Substitutions in a minibinder against a 4Fe-4S ferredoxin-type protein

The target, a 4Fe-4S ferredoxin-type domain-containing protein from Thermoplasmata: MYVKVNADRCSGCRECELVCSTYHFGVSNPKRSGIRIEKRGLTEDIPRVCVHGNGCRYECISACKFDAIKKDDGGIVRIDHEKCVGCGACARACPLNAIWTFEGKAYKCDLCGGEPRCVKVCSQGALEVVR

The starting binder, 94 residues long: GSSKKKKINFFFLLEFFEMIRYMRRIFKNLSYDQRYDILKKEVGFSDEEVEIVLNFIYPAQDPKIEDDFNFTIEEQKSVSEKLKIYLKKVKKLQ

Structure prediction before any mutation:
Amino acid sequence: MYVKVNADRCSGCRECELVCSTYHFGVSNPKRSGIRIEKRGLTEDIPRVCVHGNGCRYECISACKFDAIKKDDGGIVRIDHEKCVGCGACARACPLNAIWTFEGKAYKCDLCGGEPRCVKVCSQGALEVVR
Amino acid sequence: GSSKKKKINFFFLLEFFEMIRYMRRIFKNLSYDQRYDILKKEVGFSDEEVEIVLNFIYPAQDPKIEDDFNFTIEEQKSVSEKLKIYLKKVKKLQ
Repeated sequence: MYVKVNADRCSGCRECELVCSTYHFGVSNPKRSGIRIEKRGLTEDIPRVCVHGNGCRYECISACKFDAIKKDDGGIVRIDHEKCVGCGACARACPLNAIWTFEGKAYKCDLCGGEPRCVKVCSQGALEVVR
Repeated sequence: GSSKKKKINFFFLLEFFEMIRYMRRIFKNLSYDQRYDILKKEVGFSDEEVEIVLNFIYPAQDPKIEDDFNFTIEEQKSVSEKLKIYLKKVKKLQ
């Protein structure tokens, strides 16, 4: 399971970032979101979100020296914030640039445990769940 | 992202962003001063509440500028009720 991106439909409104961070952390702050809108040039808005192994080789897991990143039984790749020290190795290793650091922690999508809220809030159909 | 300790009412978030999108449509062809006047005079917001709502309607779009966007769920709730009342009045004309 992962969130598929159709960037052509993205309006750049950034509501997915705000819902993600508020739902998980109680604050609307894009730097704590597991999905980020990348601005390319003047007109492109590209959502970046972890694909949970569907287009990568789990480079984030291999790069983490603190045993903070694991794939769970449902195939969701998660960062344990109690072990994470924000070193950035996972962010540098991700081939999709879908991991960020902020205030001593790394952030990435965790699919909301199987019901991605970013997909539900997107009014443009730029995000969809794929099995 | 762990959700172990805080579980936020997702239906509140859906409703909140529906209201923000509606405000964005109302404000589409208005000047900054017209938008500010609506929020102050018709919705009844303080200057601080206007700042919160305008940041949600028009969040910073430059990825190179550090995004200081940091509003708690409590701040979102604090502006939500006045928005809801205002939008009920506006929507009755539809």

The target site combines helical residues, including E15, L18, V19, T22, Y23, R117 and V121, with loops spanning G12 to R14 and G26 to R32. Below, residues belong to the binder unless labelled as the target's. Every structure and effect comes from computer modelling, not measurement. Each mutant is made from and compared with the baseline, the best design so far.

1. Is predicted binding tighter, looser or the same with L14Y+R21Y? Result: Much looser. In helix 1 of the baseline, L14 rests on target V121 and R21 forms a salt bridge with target E15. The mutant cannot be placed reliably, so lost charge and added bulk are only possible causes.

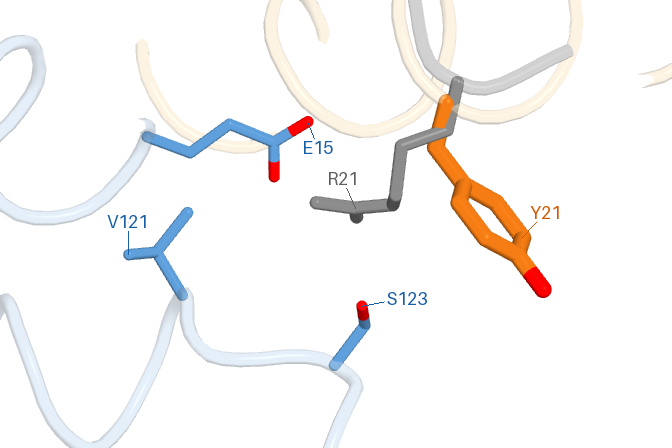
R21Y laid onto the baseline pose, with the old side chain gray, the new one orange, and target E15, V121 and S123 blue. These views use one predicted model apiece and draw its polar contacts as dashes; only those that persist from model to model count as bonds in the text.

2. What does L14I+F71L do to the modelled interaction? Result: It loosens it greatly. I14 still meets target V121, and loop residue 71 keeps its backbone hydrogen bond with target S28. L13 loses target Y23 and P59 gains target C13, but these shifts hardly explain the drop.

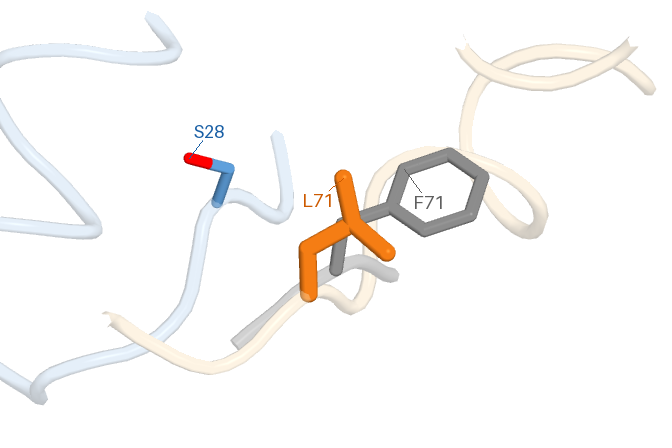
F71L beside target S28.

3. Is expected binding preserved, improved or reduced following L13M+A60P? Result: Improved, and both substitutions enter the baseline. M13 in helix 1 keeps target T22 and trades target Y23 for V19, while P60 in helix 3 retains the backbone hydrogen bond to target R14. Flexible methionine may fit better, or proline may steady the backbone.

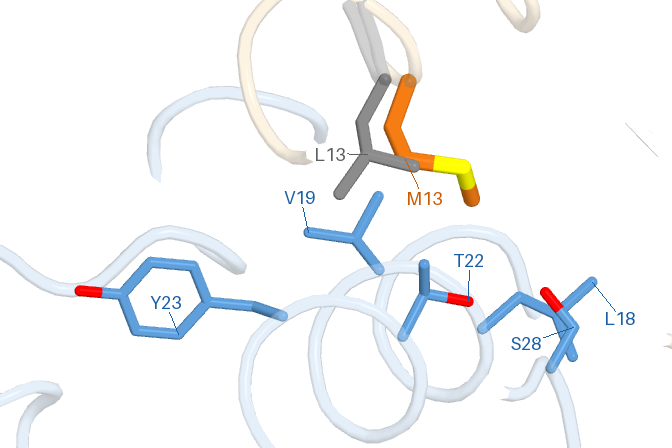
L13M among target V19, T22 and Y23.

4. Does N9R+Q76M make predicted binding tighter, looser or no different? Result: Tighter, and both are kept. N9 has no lasting contact, whereas R9 reaches from helix 1 across target T22, Y23 and G26 and hydrogen bonds to the target Y23 backbone. In helix 5, M76 gives up glutamine's hydrogen bond and only grazes target S28. Arginine's reach plausibly helps, though neither substitution is tested alone.

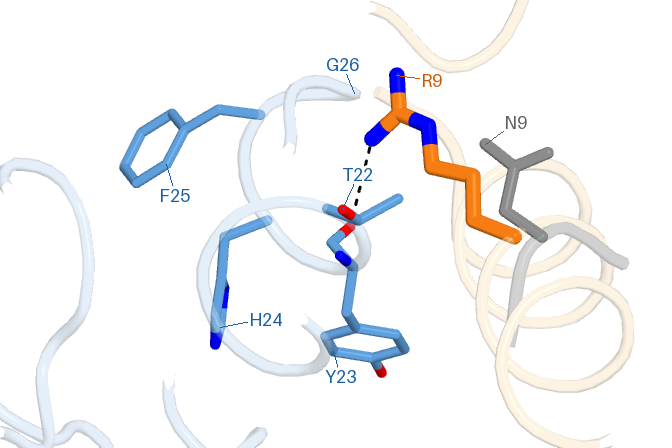
N9R near target T22, Y23 and G26.

5. How does F17Y+F69T+I73T affect the computed interaction? Result: It loosens it sharply. In the baseline, F17 and loop residue F69 both touch target L18, and the I73 backbone bonds to target G26. Small threonine may not replace the F69 ring, but the mutant has no dependable placement to confirm this.

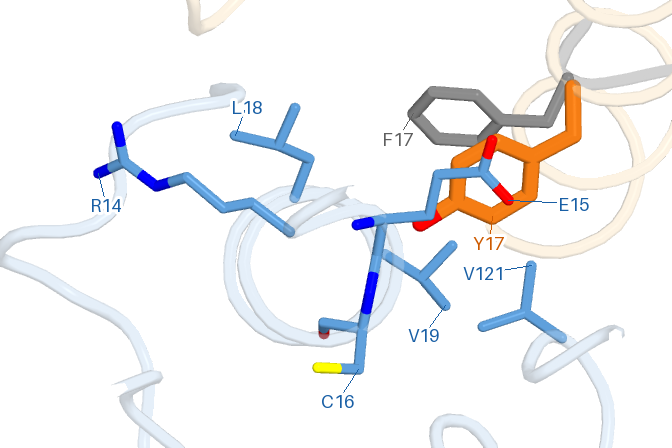
F17Y laid onto the baseline pose by target E15, L18 and V19.

6. Does F17L+F71Y preserve, improve or reduce predicted binding? Result: It roughly preserves it, and the baseline stays. The smaller L17 keeps target E15 but loses target L18 and V19, while Y71 retains the backbone bond to target S28. New packing by I73 and M76 may offset this and the loss of R24's salt bridge to target E15.

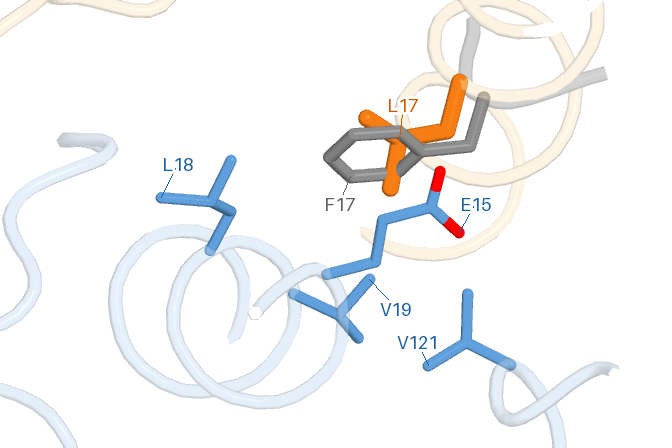
F17L facing target E15, L18 and V19.

7. What is the prediction for K6R+K7E+F17Y: tighter, looser or the same? Result: About the same, so none is kept. R6 stays against target Y23, E7 gains a salt bridge with target R117, and Y17 keeps phenylalanine's contacts. Tyrosine's acceptance here points toward the threonines as the trouble in mutant 5.

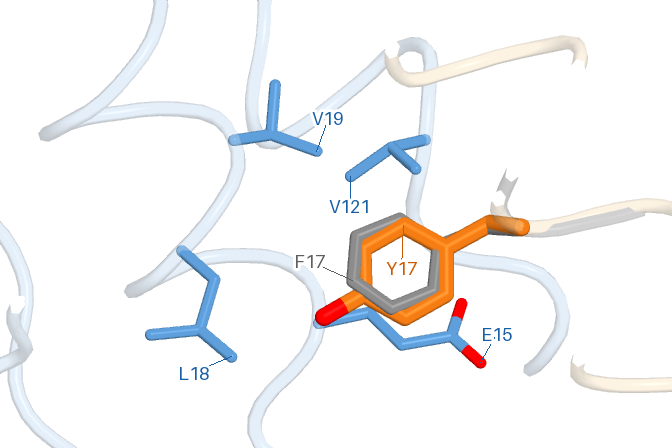
F17Y facing target E15, L18 and V19.

8. What happens to the modelled interaction with M13Q+P60G+F71Y? Result: It loosens greatly. Q13 hydrogen bonds to the target V19 backbone but loses target L18. G60 loses the backbone bond to target R14, while Y71 keeps its bond to target S28. A polar amide on a greasy patch, or glycine's flexibility, could be responsible.

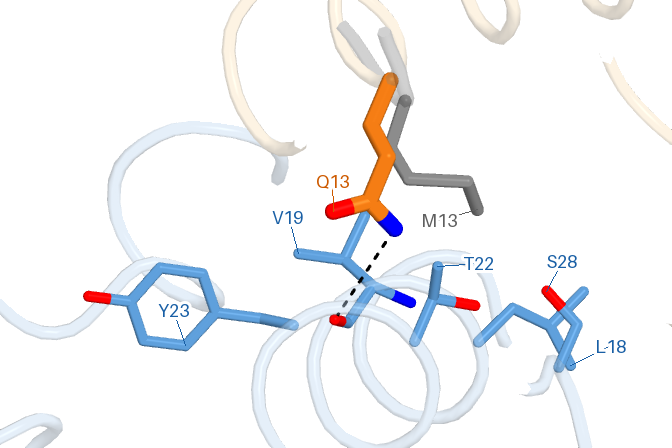
M13Q among target L18, V19 and T22.

9. Is computed binding preserved, improved or reduced after F17L+P59V+F71Y? Result: Improved, and all three join the baseline. Only P59V separates this from mutant 6, so valine makes the difference in this combination. Like proline, it lies against target R14, but neighbouring P60 now touches target C13 and moves its backbone bond from target R14 to K39. Removing one of two consecutive prolines may let helix 3 settle differently.

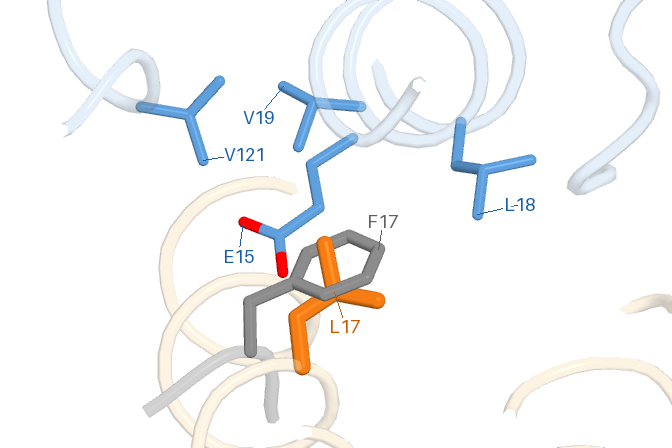
F17L with target E15, L18, V19 and V121.

10. Should F10S+M13N bind more tightly, more loosely or equally well? Result: Far more loosely, by prediction. Baseline F10 covers target V19, Y23, R117 and K120, and M13 covers target L18 and T22. Two short polar side chains probably strip away too much packing, although no trustworthy complex emerges.

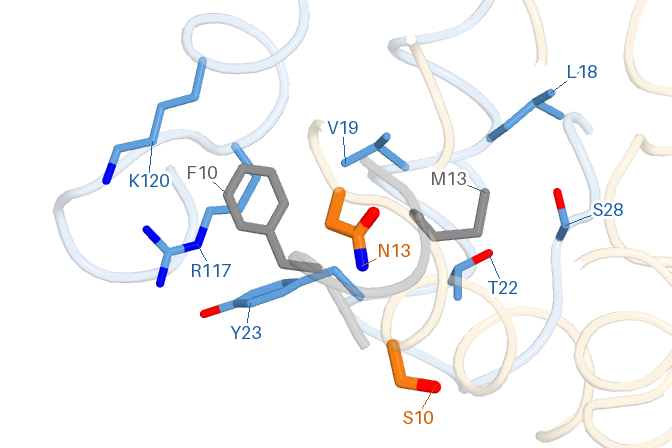
F10S+M13N laid onto the baseline pose near target L18, T22, Y23 and R117.

11. What does F56V+M76N do to the expected interaction? Result: It loosens it severely. F56 in helix 3 lies on target L18 and S28, whereas V56 merely brushes target L18. N76 loses methionine's contact with target S28, and P60 and E66 also lose contacts. Both replacements may be too short to fill the space.

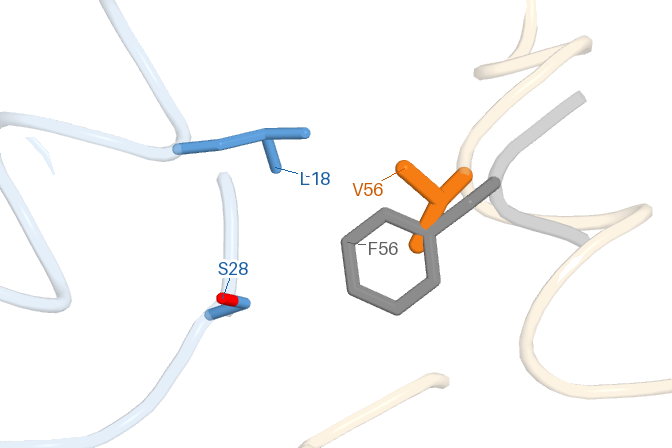
F56V beside target L18 and S28.

12. Does K7D+M13F preserve, improve or reduce modelled binding? Result: Binding is roughly preserved, and neither is kept. D7 forms a salt bridge with target R117, and F13 adds target V19 to methionine's contacts. There seems to be room for a ring, but extra contacts bring no clear gain.

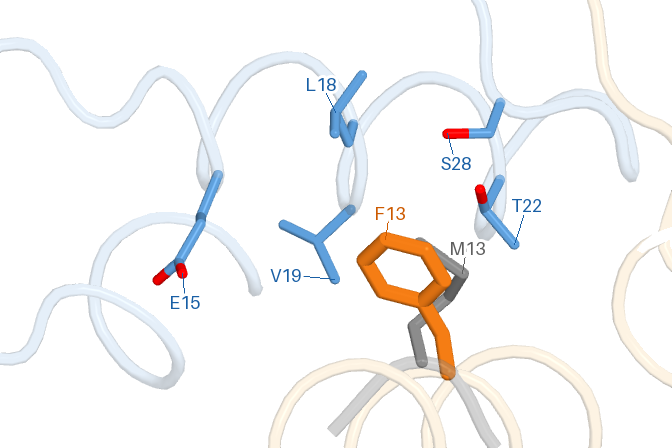
M13F among target L18, V19 and T22.

13. Is predicted binding tighter, looser or unchanged with F10P+M76I? Result: Looser. P10 retains only target R117, and I76 scarcely reaches target S28. K6 and R9 also lose their packing against target Y23, suggesting that proline disturbs this part of helix 1.

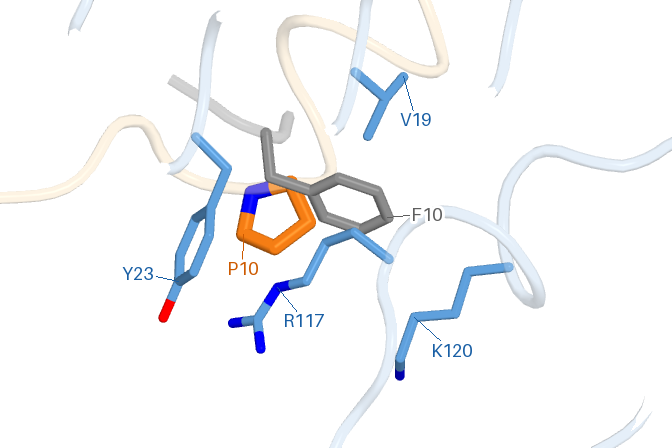
F10P near target V19, Y23, R117 and K120.

14. How does the computed interaction respond to F10I+D62G+F69Y? Result: It loosens greatly. I10 keeps only target R117, G62 loses a faint contact with target R14, and Y69 loses target S28. E66 also forfeits its salt bridges with target R14 and R36. With losses so widespread, no single substitution can be blamed.

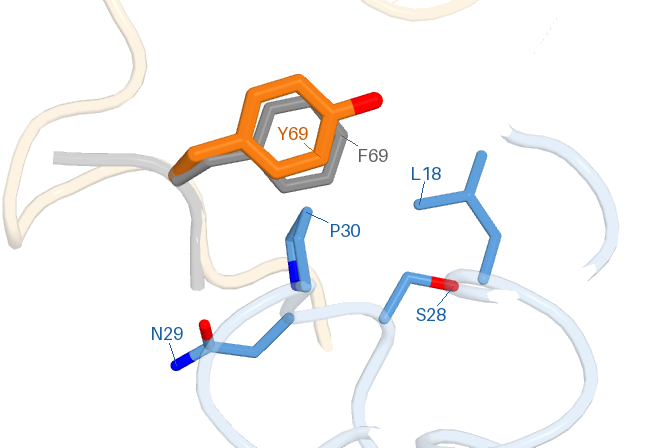
F69Y beside target L18, S28 and P30.

15. Is expected binding preserved, improved or reduced following I65Y+I73H? Result: Essentially preserved, and the baseline stands. Position 65 makes no lasting contact either way. H73 loses packing against target T22 and G26 but keeps the backbone bond to the latter, which may matter more.

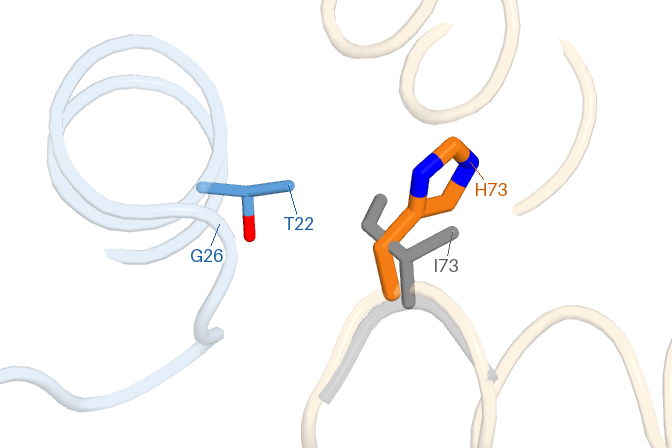
I73H beside target T22 and G26.

16. What is the verdict on F10E+E66D: tighter, looser or the same? Result: About the same predicted binding, so neither is kept. E10 loses most of the ring's contacts but gains a salt bridge with target R117. In helix 4, D66 keeps its bridges to target R14 and R36 and no longer sits close to the like charge of target E17. Either effect could compensate for the lost packing.

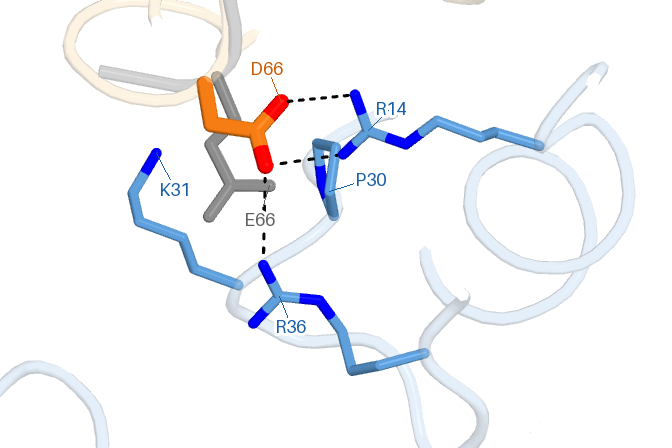
E66D among target R14, P30, K31 and R36.

17. What does M13H+R24L do to the modelled interaction? Result: It loosens it greatly, leaving no reliable placement. Baseline M13 rests on target L18 and T22, while R24 only skims target E15. Polar histidine may suit the patch poorly, though R24L could also contribute.

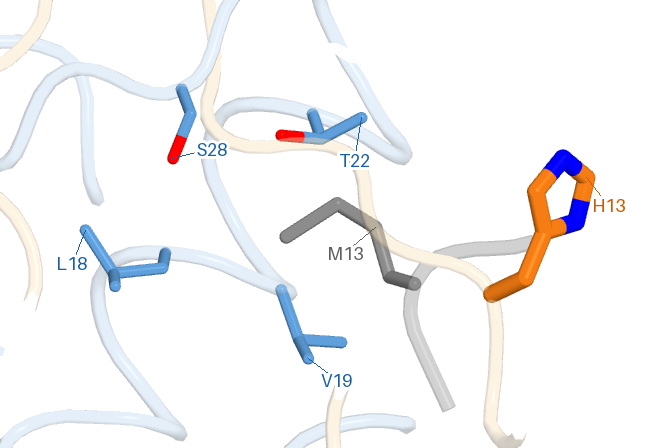
M13H laid onto the baseline pose near target L18, V19 and T22.

The best design overall is mutant 9, which carries N9R+L13M+F17L+P59V+A60P+F71Y+Q76M and is predicted to bind far better than the start, with a confidently modelled interface.

Its sequence: GSSKKKKIRFFFMLEFLEMIRYMRRIFKNLSYDQRYDILKKEVGFSDEEVEIVLNFIYVPQDPKIEDDFNYTIEEMKSVSEKLKIYLKKVKKLQ

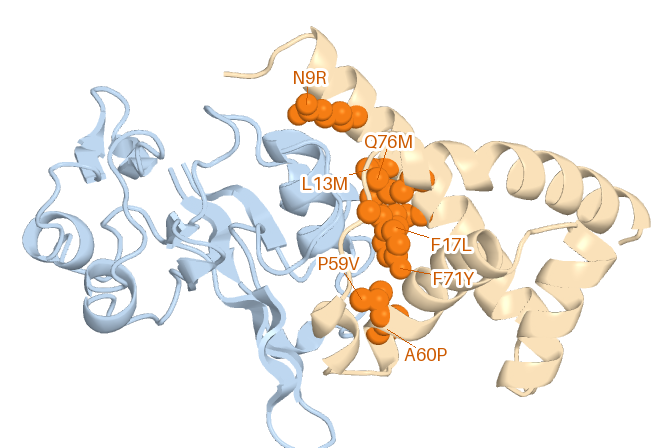
The final complex, with the target pale blue, the binder pale orange and the substituted side chains as orange spheres.

The predictions favor a helix 1 that covers target L18, V19, T22 and Y23, with arginine at 9, a nonpolar residue such as methionine or phenylalanine at 13, and phenylalanine at 10, where glutamate is also tolerated alongside E66D. They favor keeping L14 against target V121 and R21 paired with target E15. Position 17 accepts leucine, phenylalanine or tyrosine.

Along the target loops, they favor bulky F56, F69 and M76 around target S28, valine then proline at 59 and 60, an acid at 66 facing target R14 and R36, and backbone hydrogen bonds from 71 and 73. They disfavor polar residues at 13, serine, proline or isoleucine at 10, glycine at 60, and small side chains at 56 or 69. Each of these warnings is an inference from mutants carrying several substitutions.